# Mutating a minibinder against a DUF2147 domain-containing protein

The starting design is a 66-residue minibinder that lays a short strand against the target, a DUF2147 domain-containing protein from Lichenihabitantaceae. All structures and binding effects described here are computed, not measured.

Target sequence: MKTIITAATLGLMAFIPQSFAKDLGTMDPTGTWLTEDGRAKVRIEKCGVDLKEICGNISWLRDPLDDKGRPKMDIKNPDPAKRTRPTLGMPLLQNLKPDDDDVYSGEIYNAENGKMYDVTLKVEKPSDLHVKGCMLSILCGSQHWARVADIPATVVAQSQKPAKARLQSVAPSQ

Starting binder sequence: QLRFNVTYEEFKKAFDKVPNGQKLKQVLEALPVFNFEATPEQMEELMKEAEAAQAAAEAAEEEEEQ

Modelled complex:
């Protein structure tokens, strides 16, 4: 008499692949991108008054702590008030405006020296973002960032708190 | 840690267009920004050229101030 059990298990595996295909089908620069060296993820979102620009914030760091076990801070920032902000969550890509066919142009912040540089972004393939950084408009170099899954917004918001405030929020309040 | 890849040839083209008094500054400012696809010998030659250009520019400034 009937053996009906075997077909049901194969049907459950069909539901997983579809979320992966959505990420491959977009030429949109928004989303989360892994830097070429694998050390950071950058969340790119629409920004500006008319939402025609894009901006990028660091949403994840492979090595979020310094050699003393403290959160990496933006210590080279020219504004002393910003030197206590964590690197995790800080602005990286700023004021990128649409230029030619699917190219965005604006600035990128380099936390190692506290300086801003010209940058262009272009999605060359659904999961390949060409990031071109320039000095003096004539010296340019490249990176290629890979599209990855988003980081939860709650995790990013917590990383933007000053290190002093985060330590106090962990301590008992009584 | 966001360094952009640049070939030695591309860097040299831009470097050659920079005024002598700014060549050393440009090289030093580029080091934290770019990964130079260059041999150690090419990097050493570049630094020597930049230092020589700076010295020439400083000598020219002293001549004008007299």
């Amino acid at each position: 008499m009937k053996t009906i059990i075997t077909a049901a298990t194969l049907g459950l595996m069909a539901f997983i692949p579809q979320s992966f295909a959505k990420d491959l089908g977009t030429m949109d620069p928004t989303g989360t991108w892994l830097t070429e060296d694998g050390r950071a993820k950058v969340r790119i979102e629409k920004c500006g008054v008319d939402l025609k620009e894009i901006c990028g914030n660091i949403s994840w760091l492979r090595d979020p702590l310094d050699d003393k076990g403290r959160p990496k801070m933006d210590i080279k920032n020219p504004d002393p008030a910003k030197r206590t902000r964590p690197t995790l969550g800080m602005p990286l890509l700023q004021n990128l405006k649409p230029d030619d066919d699917d190219v965005y142009s604006g600035e990128i912040y380099n936390a190692e020296n506290g300086k801003m540089y010209d940058v262009t972004l272009k999605v060359e393939k659904p999961s390949d973002l060409h990031v071109k950084g320039c000095m003096l408009s004539i010296l340019c170099g490249s990176q290629h960032w890979a599209r990855v899954a988003d980081i939860p917004a709650t995790v990013v918001a917590q990383s933007q708190k000053p290190a002093k405030a985060r330590l106090q929020s962990v301590a008992p309040s009584q | 840690q966001l360094r952009f890849n640049v070939t030695y040839e591309e860097f040299k083209k831009a470097f050659d267009k920079v005024p002598n008094g700014q060549k050393l500054k440009q090289v030093l400012e580029a080091l934290p920004v770019f990964n130079f696809e260059a041999t150690p010998e090419q990097m050493e030659e570049l630094m020597k050229e930049a230092e020589a250009a700076q010295a020439a520019a400083e000598a020219a400034e002293e001549e004008e101030e007299q």

In the binder's first strand, N5 pairs its backbone with target S142, while F4 packs against target I108, V131 and their neighbours. Just before them, binder R3 forms a salt bridge with target E112. Binder F11, A14 and F34 gather around target L139.

Each variant is compared with the working design, initially this one, and its mutations are kept only if it brings a predicted gain. Mutated positions always belong to the binder.

## Q1E and E29F

Problem: What follows from Q to E at position 1 and E to F at position 29?

Solution: The pair is predicted to impair binding, and the variant has no reliable placement. Q1 hydrogen-bonds to target R39 and E112, while E29 grazes target M135. An acid near E112 may be unwelcome, but either mutation could be responsible.

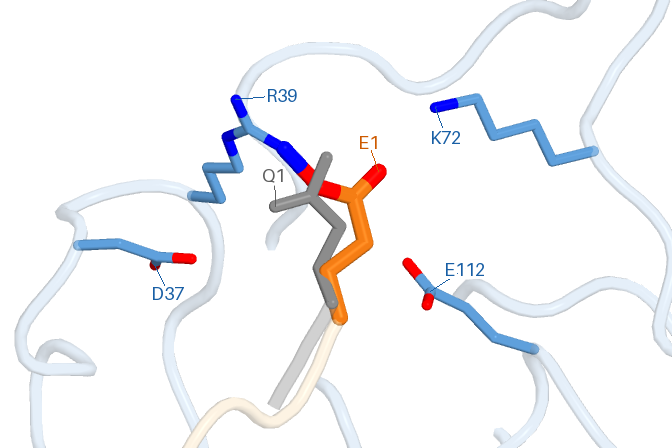
Q1E near target D37, R39 and E112, with the old side chain gray, the new one orange and target residues blue. These views use one predicted model apiece and draw its polar contacts as dashes; some don't hold up in repeat predictions, and the text doesn't count them.

## L2E and A30L

Problem: How does the binder fare with L to E at position 2 and A to L at position 30?

Solution: The predicted loss is large, and the pose becomes uncertain. L2 packs against target T35 and L92, a setting that probably suits a charge poorly. A30 lightly touches target M135 and L139, so added bulk there could also contribute.

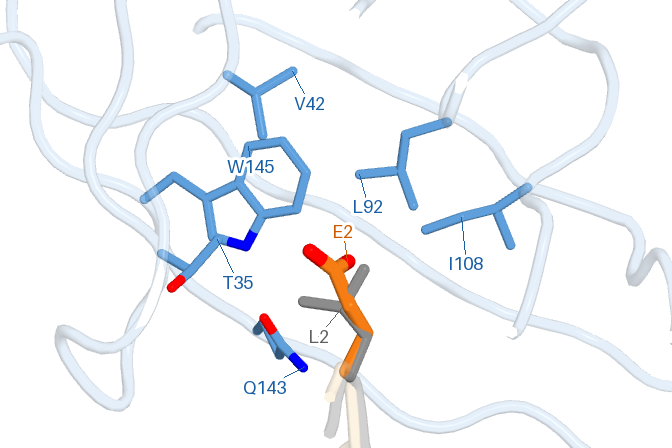
L2E among target T35, L92, I108 and W145.

## A30Y

Problem: What does A to Y at position 30 do alone?

Solution: It is predicted to impair binding. Tyrosine yields no dependable pose, suggesting that alanine's light contact with target M135 and L139 leaves too little room for a ring.

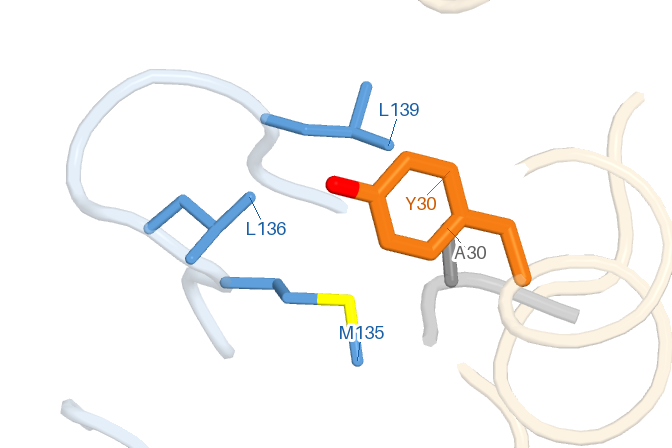
A30Y beside target M135, L136 and L139.

## F11I

Problem: What comes of F to I at position 11, in the first helix?

Solution: A predicted loss follows, with no settled pose. F11 packs against target L139, and the shorter, branched isoleucine may not cover it as well.

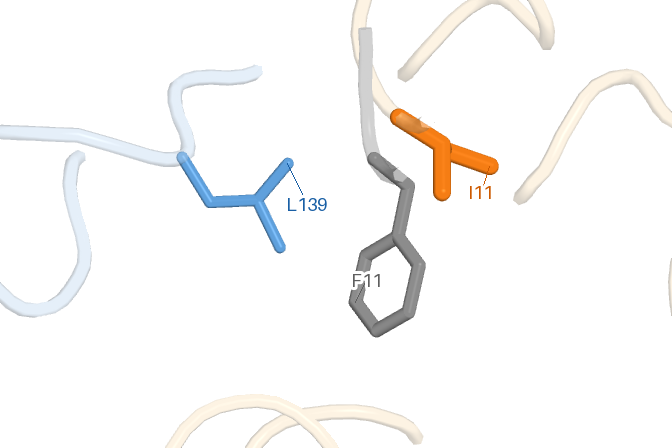
F11I beside target L139.

## E10L

Problem: How does E to L at position 10, in the same helix, affect binding?

Solution: It is predicted to impair binding greatly, leaving the placement unresolved. E10 has no lasting target contact, so the contacts do not explain this.

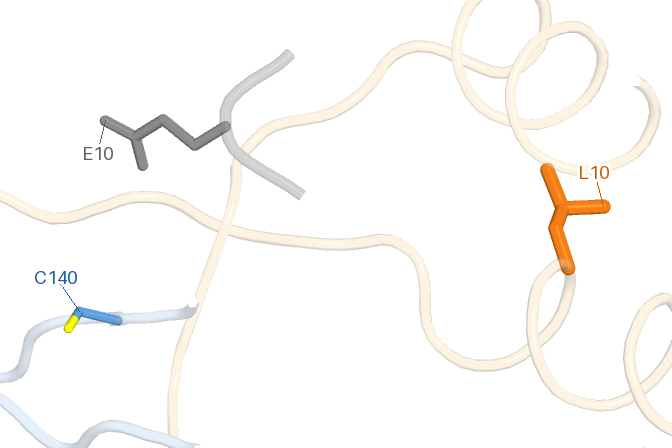
E10L near target C140, with the variant laid onto the earlier pose.

## R3Y, N5Y, E29K and F34Y

Problem: What results from R to Y at position 3, N to Y at position 5, E to K at position 29 and F to Y at position 34?

Solution: Together they bring a large predicted loss and no trustworthy pose. They remove the groups that bond to target E112 and E36, reverse a charge, and add a hydroxyl to the ring lying against target M135 and L139. Their effects cannot be separated here.

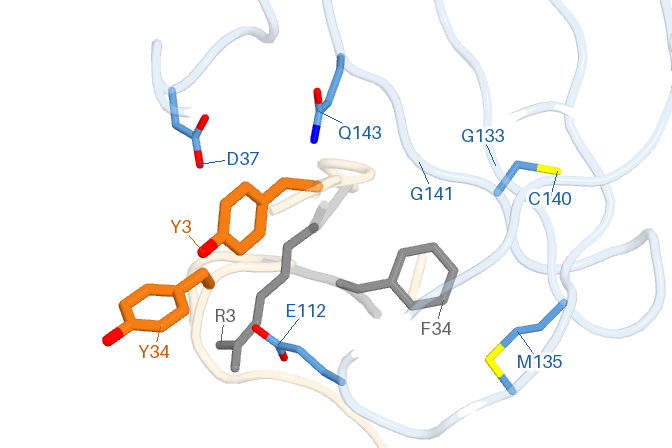
F34Y and R3Y near target E112, M135 and Q143, with the variant laid onto the earlier pose.

## E29K

Problem: What about E to K at position 29 by itself?

Solution: This too is predicted to impair binding, with an uncertain pose. E29 only brushes target M135, but target K115 is nearby and may favor an acid over another lysine.

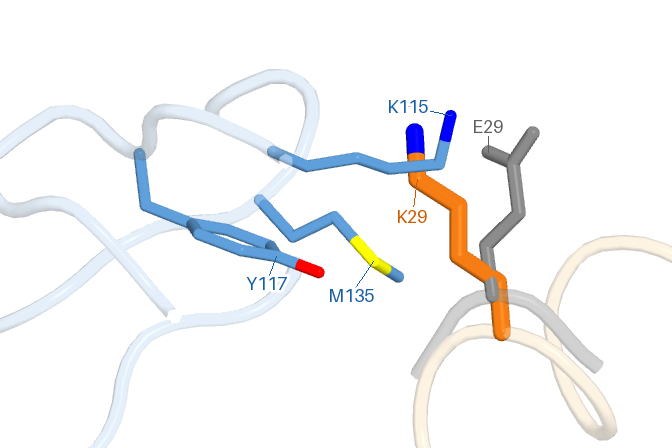
E29K near target K115, Y117 and M135.

## V18L and Q26F

Problem: What is the effect of V to L at position 18 and Q to F at position 26?

Solution: The predicted gain is large, and this becomes the working design. Q26 only skims target M135 and L139, whereas F26 packs against both, plus L136 and I138. L18 just reaches target I138, where valine had no steady contact. Binder A30 settles against target M135, though Q1 loses its bond to target E112. Covering this hydrophobic patch probably explains the gain, although neither mutation is tested alone.

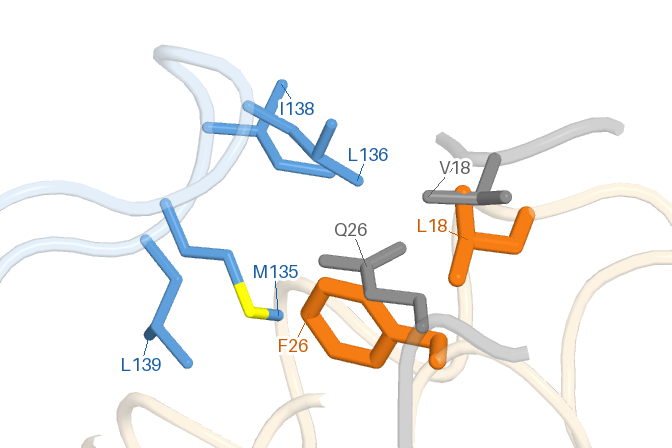
Q26F and V18L beside target M135, L136, I138 and L139.

## F4Q and N5L

Problem: How does the first strand respond to F to Q at position 4 and N to L at position 5?

Solution: A large predicted loss results, without a credible pose. Glutamine probably cannot replace F4's broad packing on the target's strands, and leucine cannot reproduce N5's side-chain hydrogen bonding to target E36.

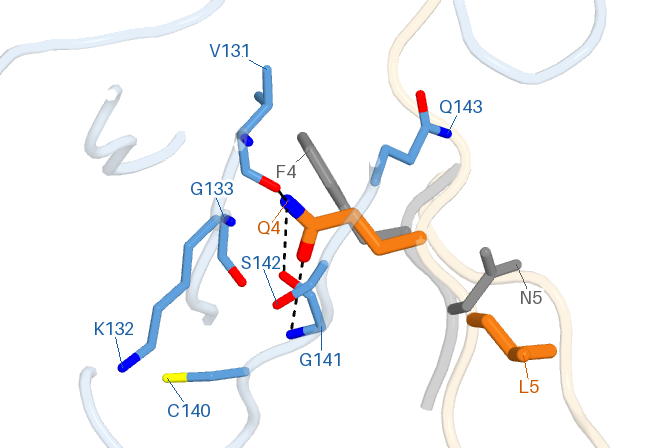
F4Q and N5L against target V131, G141, S142 and Q143.

## F36I

Problem: What happens with F to I at position 36, in the second strand?

Solution: It is predicted to improve binding and joins the working design. Neither residue steadily touches the target, so the contacts leave the gain unexplained.

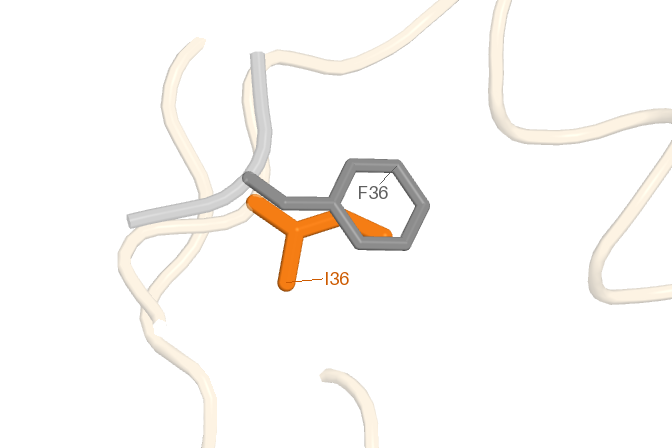
F36I, with no target residue close enough to draw.

## Q1L and L2K

Problem: What do Q to L at position 1 and L to K at position 2 bring?

Solution: They are predicted to impair binding severely. L1 takes over the contact with target L92, while K2 gives up leucine's packing for a salt bridge with target E36. Binder R3 loses its bonds to target E112 and Q143, and F4 leaves target I108. The new salt bridge apparently cannot repay this rearrangement.

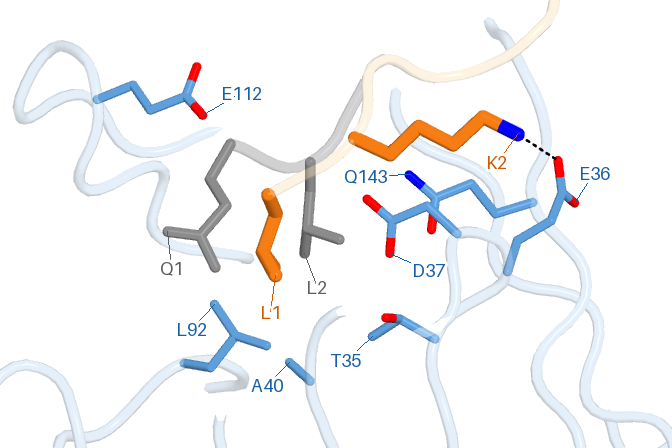
L2K and Q1L near target E36, D37, L92 and E112.

## F11Y and A14G

Problem: How do F to Y at position 11 and A to G at position 14 compare with the working design?

Solution: They give a large predicted loss. Y11 still packs against target L139, but G14 loses alanine's contact there and merely grazes target I138. Binder V6 also loses L139. Glycine may loosen the helix, or the tyrosine hydroxyl may suit this nonpolar cluster poorly.

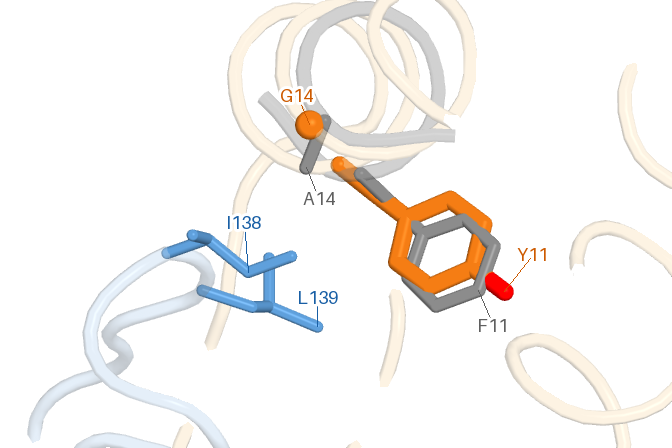
F11Y and A14G beside target I138 and L139.

## A14T and F34K

Problem: What follows from A to T at position 14 and F to K at position 34?

Solution: The predicted loss is steep, and no clear pose emerges. Both original residues pack against target L139, and F34 also covers target M135, C140 and G141. Burying a charge there is probably costly, though threonine may contribute.

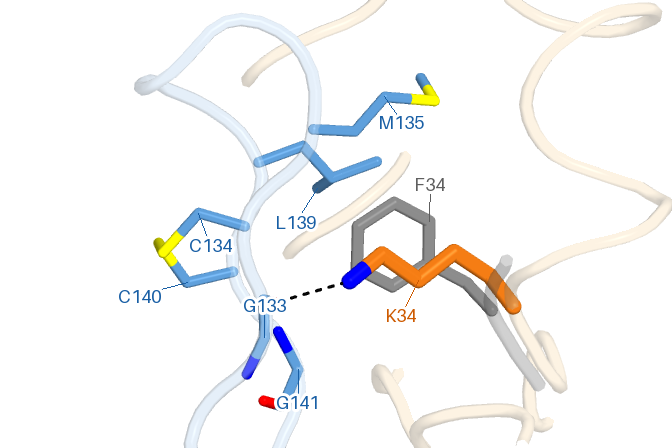
F34K against target M135, L139, C140 and G141.

## F15R, A30G, P32E and A52E

Problem: What comes of F to R at position 15, A to G at position 30, P to E at position 32 and A to E at position 52?

Solution: The set is predicted to improve binding, and all four enter the working design. E32 keeps proline's backbone bond to target N110 and adds a hydrogen bond to target N113. G30 eases off target M135, while positions 15 and 52 still lack steady contacts. Binder E29 gains a salt bridge with target K115, and A14 and L18 pack against target I138. These contacts may explain the gain, but no single mutation can be credited.

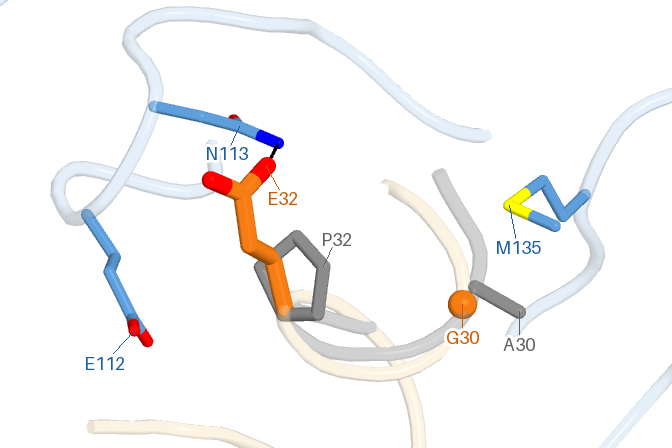
P32E and A30G near target E112, N113 and M135.

## Q1E, R3H, V6I and L18Y

Problem: What results from Q to E at position 1, R to H at position 3, V to I at position 6 and L to Y at position 18?

Solution: The combination is predicted to impair binding sharply, and its placement is unreliable. Histidine is unlikely to preserve R3's salt bridge with target E112, and the larger residues at 6 and 18 may crowd target L139 and I138. The cause is not isolated.

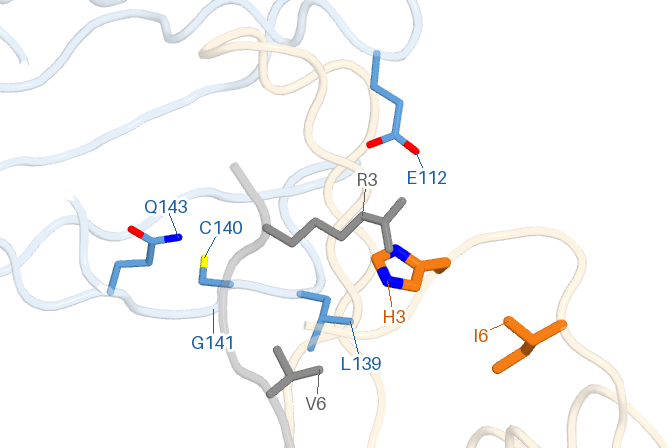
R3H and V6I near target E112, L139 and Q143, with the variant laid onto the earlier pose.

## L2F and V6R

Problem: How does the binder fare with L to F at position 2 and V to R at position 6?

Solution: A large predicted loss follows. F2 trades leucine's contacts with target I108, Q143 and W145 for T35, A40, I58 and L92. R6 still packs against target L139 and adds a hydrogen bond to the backbone of C140. However, binder N5 loses a bond to target S142, F4 leaves target K132, and A14 leaves target I138, suggesting that the added bulk unsettles the strand.

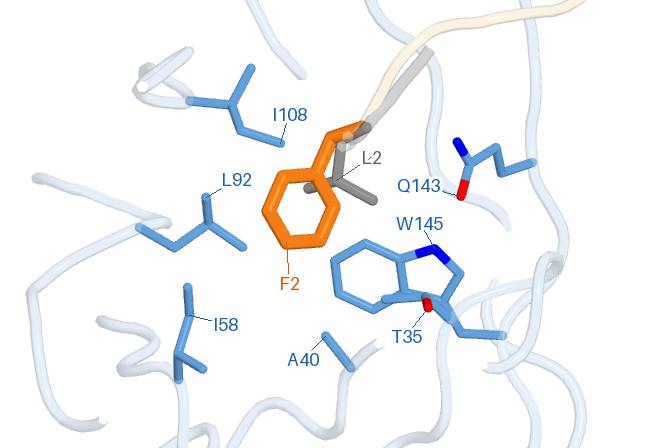
L2F among target T35, A40, I58, L92 and W145.

## What this target wants from a binder

The best design carries V18L, Q26F, F36I, F15R, A30G, P32E and A52E. It shows a large predicted gain over the start, and its interface is modelled with confidence.

Final binder sequence: QLRFNVTYEEFKKARDKLPNGQKLKFVLEGLEVFNIEATPEQMEELMKEAEEAQAAAEAAEEEEEQ

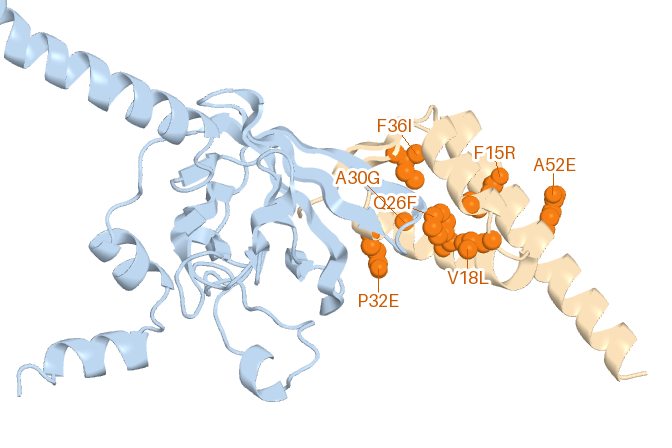
The final complex, with the target pale blue, the binder pale orange and side chains that differ from the start as orange spheres.

The predictions favor an intact binder N-terminal segment: leucine at 2 and phenylalanine at 4 for packing, arginine at 3 for target E112, and asparagine at 5 for target E36 and S142.

They also favor nonpolar cover for target M135, L136, I138 and L139, supplied by binder F11, F26 and F34 with the smaller V6, A14, L18 and V33. Position 30 does best small. Alongside, glutamates at 29 and 32 meet target K115 and N113.

Changes to avoid include a ring at 30, lysine at 29, isoleucine at 11 and leucine at 10. Charges at 2, 6 or 34 also look unfavorable, though they appear only alongside other mutations. A new polar bond is not expected to help if it displaces the existing strand contacts.